# Tuning a nanobody against a bacterial nucleoside phosphorylase

The target was a bacterial pyrimidine/purine nucleoside phosphorylase, an enzyme that splits nucleosides into a base and a sugar phosphate. The site lay mostly on its beta strands, where aromatic and other nonpolar side chains mixed with polar ones, and extended onto adjoining loops.

Target sequence: MSQFDNVSVVKKANLYFDGKCVSHTVTFADGTRKTLGVIFPAALTFNTGAPEIMEINAGVCRVRLAGSDEWKTYGAGQQFDVPGNSSFDIEVTETLDYVCHFG

Starting nanobody: QVQLQESGGGLVQAGGSLRLSCKASGIILRYNNTTWYRQAPGKERELVALISSTGRTRTVDSVKGRFTISRDNVQNTVYLEMNNLKPEDTAVYYCNAKIAPSGLEYWGQGTQVTVSS

Predicted starting complex, target first:
Amino acid sequence: MSQFDNVSVVKKANLYFDGKCVSHTVTFADGTRKTLGVIFPAALTFNTGAPEIMEINAGVCRVRLAGSDEWKTYGAGQQFDVPGNSSFDIEVTETLDYVCHFG
Amino acid sequence: QVQLQESGGGLVQAGGSLRLSCKASGIILRYNNTTWYRQAPGKERELVALISSTGRTRTVDSVKGRFTISRDNVQNTVYLEMNNLKPEDTAVYYCNAKIAPSGLEYWGQGTQVTVSS
Repeated sequence: MSQFDNVSVVKKANLYFDGKCVSHTVTFADGTRKTLGVIFPAALTFNTGAPEIMEINAGVCRVRLAGSDEWKTYGAGQQFDVPGNSSFDIEVTETLDYVCHFG
Repeated sequence: QVQLQESGGGLVQAGGSLRLSCKASGIILRYNNTTWYRQAPGKERELVALISSTGRTRTVDSVKGRFTISRDNVQNTVYLEMNNLKPEDTAVYYCNAKIAPSGLEYWGQGTQVTVSS
């Protein structure tokens, strides 16, 4: 079972889309941050500011990056990259458990 | 680049009205919560109003009934309509957007609102 060691966790949750997406921010000793979160079944669109890697721990979704017609399916053990200053559509069919790496 | 630009601040007499605008570029405000904060001199920055991605709104008790937050999805702009302004509403007003899944926050530079008695 993978884990992050020796991190600070921001106690107040991040709530998005009226609670369809929830996360906590973790801060590492070197000052980098990541979010650990869940997305409940829904069809949503996310903005990106910085480039992101979405690491999927559990659940099922399909993702369409901005500017593409192609949907790709992801589940546990998979990840996808999103460019910064962009967006992606996601359709979650089984609650998604993720780590968002960004920067 | 993500940018939030506030406008519409100024000097107004007590009882008057202002409408603040927060225009975004680089993100689409409909996909996140957008929040107005304010900070008076010597005070902590405080939340004033929030509009969610689905259009649900919340305002703090001190401004309830006087301030209304709204969003124009075509213009990618969030507004704060401020009515019946009081001297205690004097502050710099900031627009904030927090995006998922990264949790990155973006702030505007602020717009000054000064309410004279």

Residues are numbered sequentially along each chain, without an antibody numbering scheme, and CDR1, CDR2 and CDR3 are the nanobody's binding loops. Each variant was made from the best design so far, called the template. All structures and effects on binding came from computation, and none was measured.

## 1. I27P, N33L and S102R

In the binder's CDR1, Ile27 rested on target Asn47, and Asn33 hydrogen-bonded to the backbone of target Leu15. In CDR3, Ser102 touched target Phe102. Together, I27P, N33L and S102R left the nanobody a far weaker predicted binder.

The variant could not be placed reliably on the target. Proline restricts the backbone, leucine cannot make side-chain hydrogen bonds, and arginine adds bulk and charge, so any of them might have mattered. The starting design remained the template.

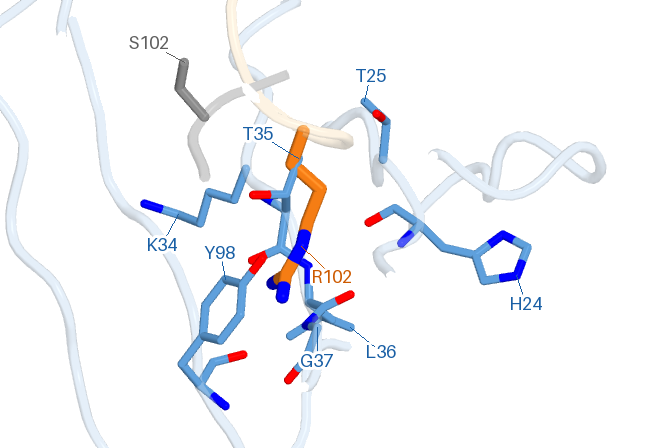
S102R laid onto the template's pose near target Thr35 and Tyr98, with the old side chain gray, the new one orange and target residues blue. In every panel, a dashed line is a polar contact in that particular model; the discussion ignores those that don't recur across predictions.

## 2. Y31N and S102M

The binder's Tyr31, in CDR1, lay against target Thr45 and Asn47, while its Ser102 met target Phe102. Compared with the template, Y31N and S102M produced much looser predicted binding.

No dependable arrangement of the complex emerged. Losing a broad aromatic surface or lengthening the CDR3 side chain could have been responsible, and neither swap was kept.

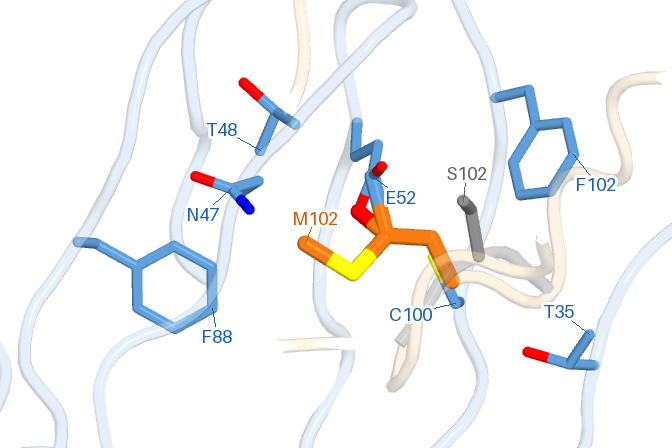
S102M with target Glu52, Cys100 and Phe102.

## 3. A100N

The methyl group of Ala100, in the binder's CDR3, sat against target Tyr16 and Phe46. Applied to the template, A100N strongly disfavored modelled binding.

This swap alone made the binding position uncertain, and it was dropped. A larger, polar amide probably suited those aromatic neighbors poorly.

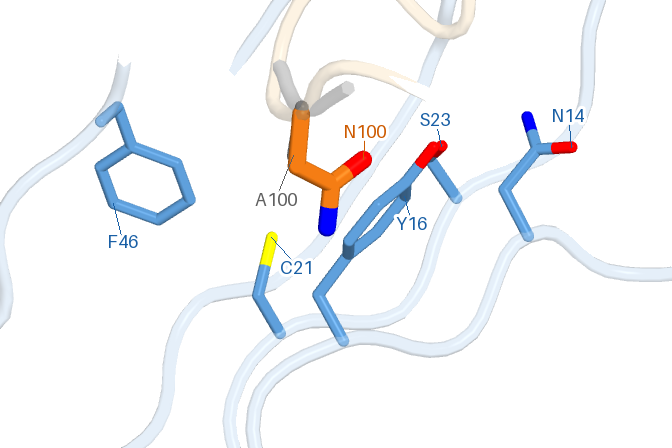
A100N beside target Tyr16 and Phe46.

## 4. S52V

Ser52, in the binder's CDR2, hydrogen-bonded to Asp18 in a target loop. Under S52V, predicted binding was essentially unaffected.

Valine has no hydroxyl and only grazed Asp18, which suggested that the original bond contributed little. Polar contacts can be worth little when water offers similar ones. The template kept its serine.

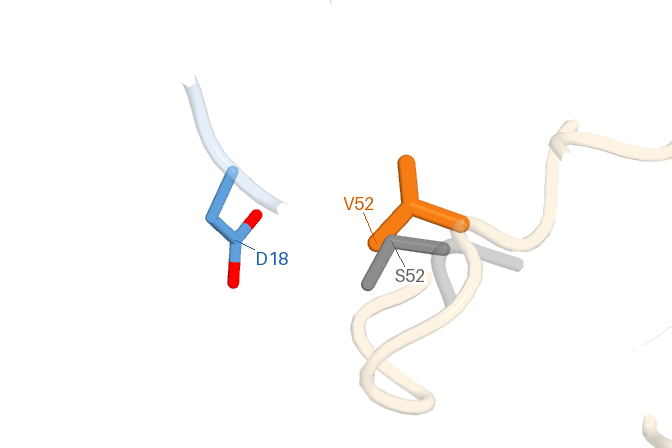
S52V next to target Asp18.

## 5. I99L, P101G and L104H

In the binder's CDR3, Ile99 touched target Asn47 and Thr48, and Leu104 covered target Gly49, Ala50 and Phe102. Between them, Pro101 nestled among target Phe46, Glu52, Met54, Phe88, Tyr98 and Cys100, with a backbone hydrogen bond to Thr35. Here's what I99L, P101G and L104H did: they sharply lowered predicted affinity.

The variant had no convincing fit and was discarded. Glycine's loss of the proline ring, with its packing and rigidity, was a plausible cause, though the swaps were not separated.

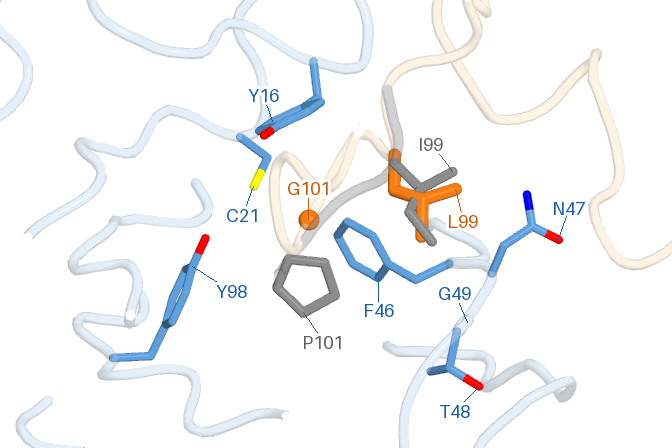
P101G and I99L laid onto the template's pose near target Phe46, Asn47 and Tyr98.

## 6. S102R

The binder's Ser102, which touched target Phe102, was now changed alone. S102R probably left the nanobody binding far less tightly, according to the prediction.

Its placement was unreliable, so no particular clash could be blamed. Arginine's length or charge may have been unwelcome, and this swap could have sufficed to cause the loss in variant 1. Serine stayed.

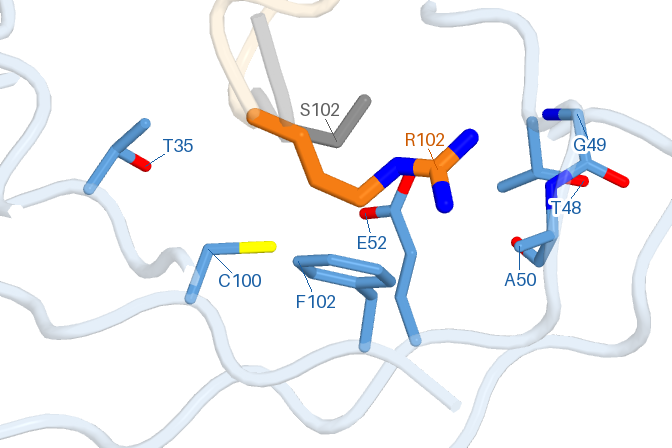
S102R with target Ala50, Glu52 and Phe102.

## 7. S52T and S102A

The binder's Ser52 hydrogen-bonded to target Asp18, and its Ser102 lay against target Phe102. S52T and S102A left the nanobody a weaker predicted binder.

Thr52 kept the hydrogen bond, Ala102 touched target Glu52 as well as Phe102, and binder Lys98 gained packing against target Asn14. These contacts did not explain the decline. Neither swap was carried forward.

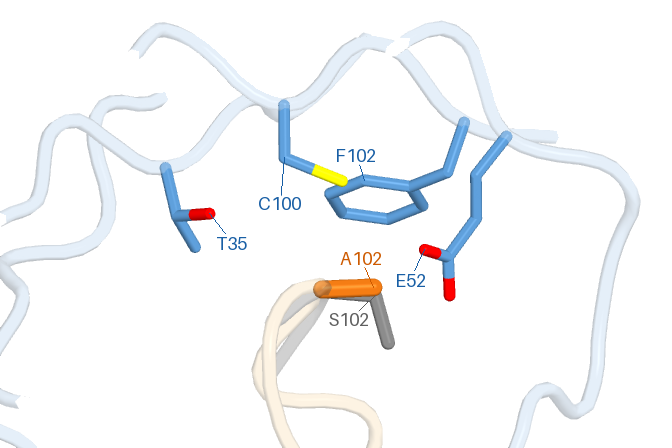
S102A near target Glu52 and Phe102.

## 8. Y31V, K98E and I99A

Binder Tyr31 leaned on target Thr45 and Asn47. In CDR3, Lys98 hydrogen-bonded to target Asn14 and lay along Tyr16, while binder Ile99 met target Asn47 and Thr48. Compared with the template, Y31V, K98E and I99A produced far looser computed binding.

The complex was too uncertain to interpret. The swaps trimmed nonpolar surface and reversed a charge, either of which could have hurt, and all were dropped.

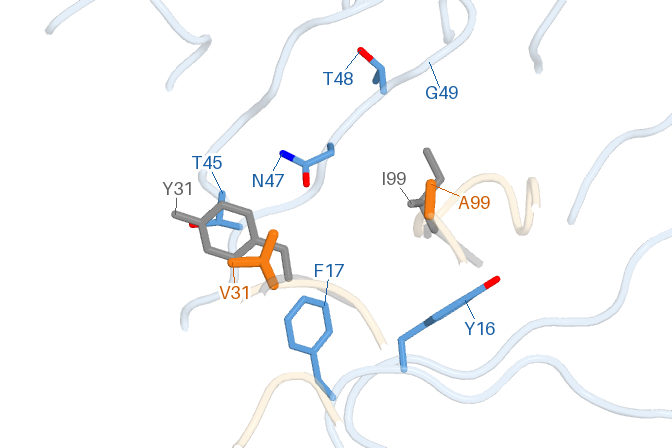
Y31V and I99A with target Thr45, Asn47 and Thr48.

## 9. S52K, S53L and A100W

In the binder's CDR2, Ser52 bonded to target Asp18 and Ser53 touched target Phe17. Binder Ala100 faced target Tyr16 and Phe46. Applied to the template, S52K, S53L and A100W heavily disfavored predicted binding.

No trustworthy docking resulted, and the template stood. Tryptophan may have overfilled the space at position 100, consistent with A100N, but the CDR2 side chains had grown too.

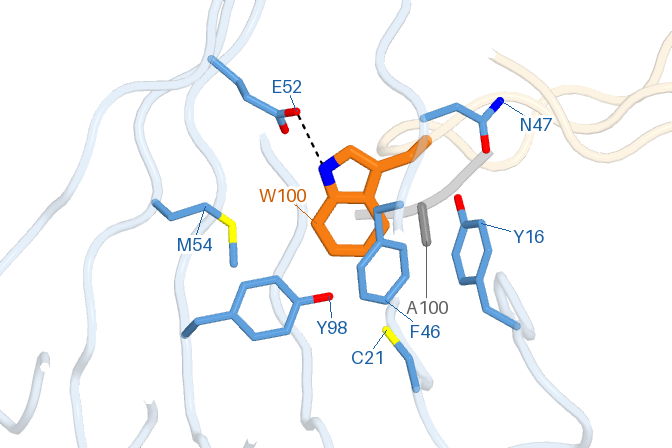
A100W among target Tyr16, Phe46 and Tyr98.

## 10. G103L and Y106L

In the binder's CDR3, Gly103 only brushed target Tyr16 and Thr35, and Tyr106 skimmed target Gly49 and Ala50. Under G103L and Y106L, modelled binding was much worse.

The variant lacked a clear binding position and was set aside. Lightly contacting residues may still shape a loop, especially glycine, which allows backbone angles that other residues resist.

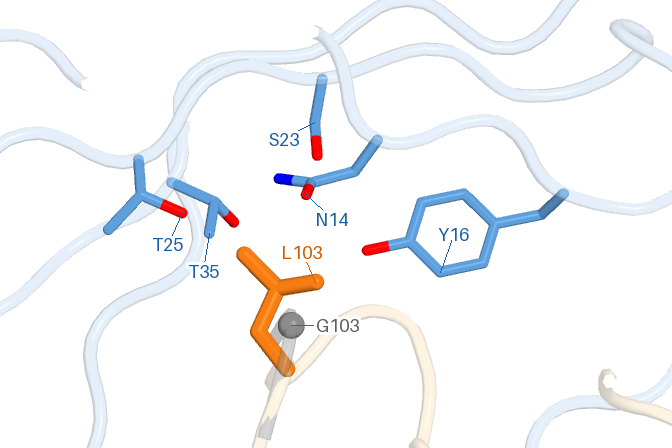
G103L near target Asn14, Tyr16 and Thr35.

## 11. I27T

The binder's Ile27 held a nonpolar CDR1 side chain against the polar target residue Asn47. Here's what I27T did: it raised predicted affinity.

Thr27 hydrogen-bonded to Asn47. Around it, binder Ile28 traded a backbone hydrogen bond to Asn47 for packing, and binder Tyr31 and Ile99 lost their contact with that residue. Threonine keeps isoleucine's branching but adds a hydroxyl, probably a better partner for an amide. This variant became the template.

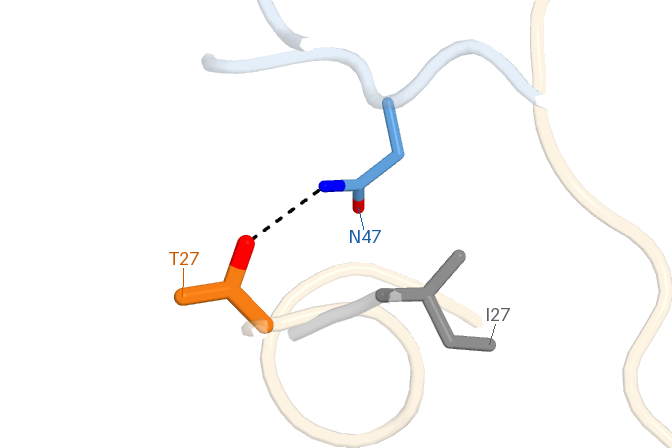
I27T beside target Asn47.

## 12. I28Q and T54G

Binder Ile28 now rested on target Asn47, while Thr54, in CDR2, both touched and hydrogen-bonded to target Asp18. By the prediction, I28Q and T54G probably left the nanobody binding more tightly.

Gln28 restored the backbone hydrogen bond to Asn47, while Gly54 hardly reached target Phe17 and Asp18. Binder Tyr31 gained contact with Phe17 and Asn47, and binder Asn33 with target Tyr16. The loops may have settled more snugly, though neither swap could be credited alone. Both entered the template.

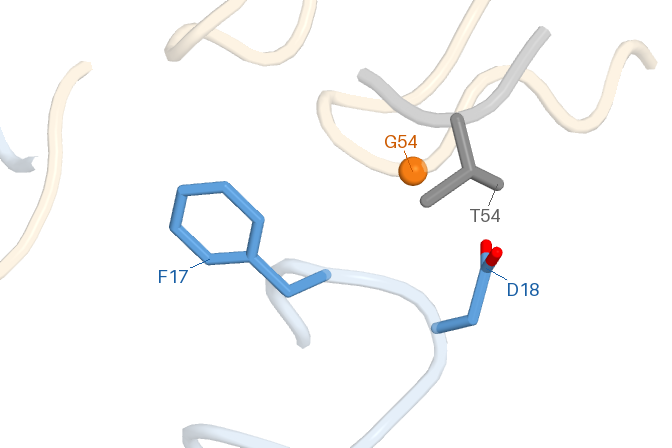
T54G with target Phe17 and Asp18.

## 13. Q28H and P101V

Binder Gln28 made its backbone bond to target Asn47, and binder Pro101 occupied the largely nonpolar cluster around target Phe46. Q28H and P101V left the nanobody a weaker binder in the prediction.

His28 kept the bond. Val101 retained the backbone bond to target Thr35 and contact with Phe46, Met54, Tyr98 and Cys100, but lost Glu52 and Phe88. That pointed toward proline's shape fitting better, without clearing histidine. The template was unchanged.

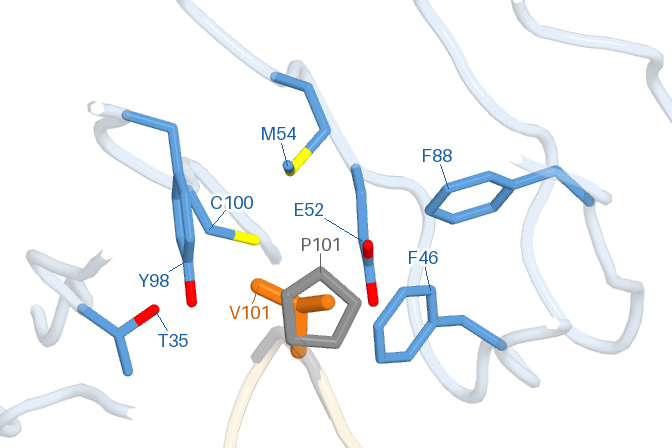
P101V among target Phe46, Met54, Phe88 and Tyr98.

## 14. A100V

Binder Ala100 still sat against target Tyr16 and Phe46. Compared with the template, A100V produced much looser predicted binding.

Valine touched the same residues, so the contacts alone gave no explanation. Since polar asparagine and nonpolar valine had each fared badly as single swaps, size was the likeliest problem. Alanine stayed.

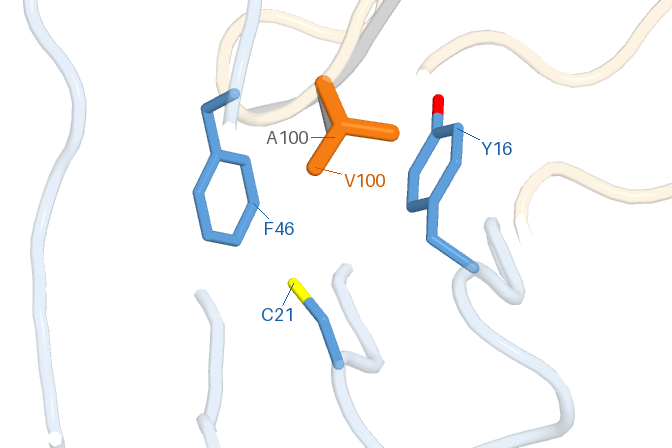
A100V with target Tyr16, Cys21 and Phe46.

## 15. N32D, G55Y and I99L

The binder's Asn32, in CDR1, hydrogen-bonded to target Asn47. Its Gly55, in CDR2, grazed target Asp18, and its Ile99 lay on target Asn47 and Thr48. Applied to the template, N32D, G55Y and I99L favored predicted binding.

Each new residue kept its predecessor's contacts, leaving the gain unexplained. The result did suggest that I99L had not been the main trouble in variant 5. All three swaps joined the template.

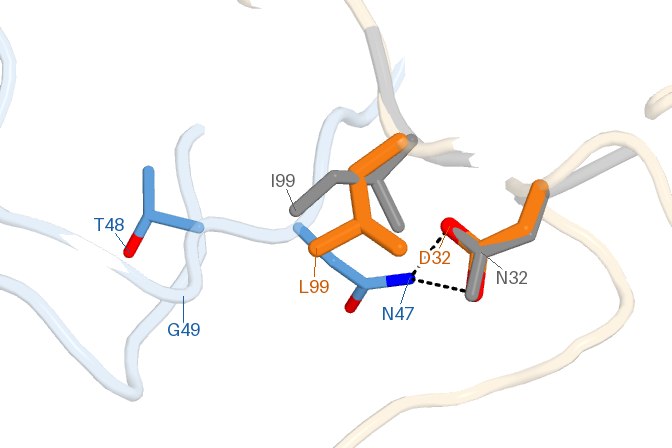
I99L and N32D near target Asn47, Thr48 and Gly49.

## 16. R56L and G103L

Arg56, in the binder's CDR2, leaned on target Asp18, while binder Gly103 lightly touched target Tyr16 and Thr35. Under R56L and G103L, computed binding was far worse.

Yet contacts grew. Leu56 added a backbone hydrogen bond to Asp18, and Leu103 pressed against target Asn14, Tyr16, Thr25 and Thr35. Binder Lys98 gained a backbone bond to Tyr16, and binder Leu104 reached target Gly49. Loop strain, or the loss of a positive charge beside Asp18, may have outweighed these additions. Both swaps were dropped.

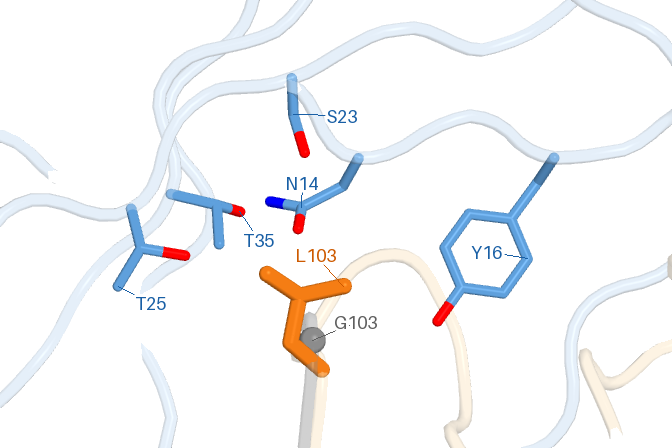
G103L with target Asn14, Tyr16, Thr25 and Thr35.

## 17. Y55R, P101F and S102T

Binder Tyr55 skimmed target Asp18, binder Pro101 filled the nonpolar cluster, and binder Ser102 met target Phe102. Here's what Y55R, P101F and S102T did: they greatly lowered predicted affinity.

Arg55 made a backbone bond to Asp18, Phe101 kept proline's contacts and added target Ile39, and Thr102 added target Glu52. Binder Leu99 gained a backbone bond to target Tyr16, while binder Leu104 lost target Ala50. The bulkier residues may have displaced CDR3, but the contacts did not settle it. The template stood.

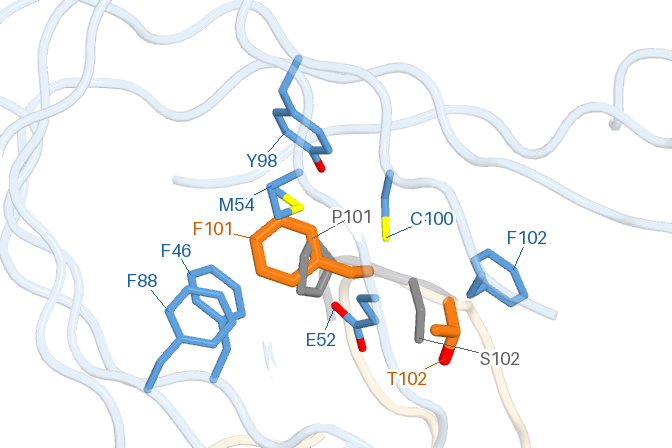
P101F and S102T among target Phe46, Glu52, Tyr98 and Phe102.

## 18. S102D and G103R

Binder Ser102 rested on target Phe102, and its neighbor Gly103 brushed target Tyr16 and Thr35. S102D and G103R probably left the nanobody binding much less tightly, as modelled.

No reliable placement was found. Aspartate may have been repelled by target Glu52, or arginine may have been too large to replace glycine. Neither was kept.

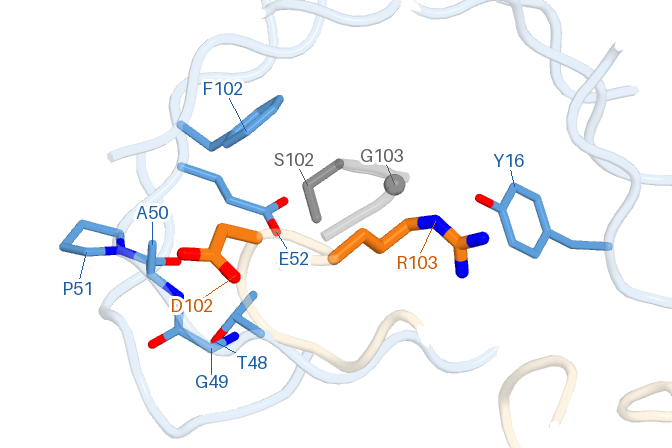
G103R and S102D laid onto the template's pose near target Tyr16, Glu52 and Phe102.

## What this target wanted from a binder

The best design was variant 15, carrying I27T, I28Q, N32D, T54G, G55Y and I99L. Its predicted binding was far better than the starting design's, and its interface was modelled with confidence.

Final sequence: QVQLQESGGGLVQAGGSLRLSCKASGTQLRYDNTTWYRQAPGKERELVALISSGYRTRTVDSVKGRFTISRDNVQNTVYLEMNNLKPEDTAVYYCNAKLAPSGLEYWGQGTQVTVSS

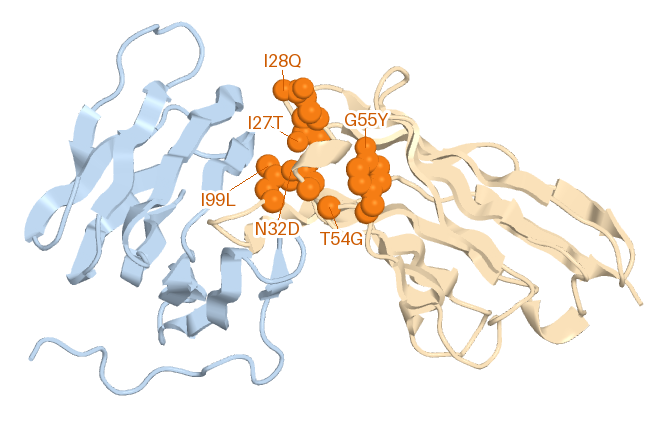
The whole final complex, with the target pale blue, the binder pale orange and side chains that differ from the start as orange spheres.

The predictions favored a compact CDR3 against the target's nonpolar strand surface. Binder Pro101 met target Phe46, Met54, Phe88, Tyr98 and Cys100 and made a backbone bond to Thr35. Binder position 100 was best left as small as alanine. Every variant that replaced Pro101, Ser102 or Gly103 lost ground, although among those swaps only S102R was tested alone. On either side, the best design held Lys98 against target Asn14 and Tyr16, Leu99 against target Asn47 and Thr48, and Leu104 against target Ala50 and Phe102.

Around target Asn47, the predictions favored hydrogen-bonding partners in CDR1, most clearly Thr27. Gln28 and Asp32 arrived alongside other swaps, and Tyr31 supplied aromatic packing. CDR2 appeared more forgiving, since variants lacking the bond from Ser52 or Thr54 to target Asp18 held level or improved.

The changes to avoid, by these predictions, were added bulk or charge at binder positions 100 to 103, even when a larger side chain reached more of the target.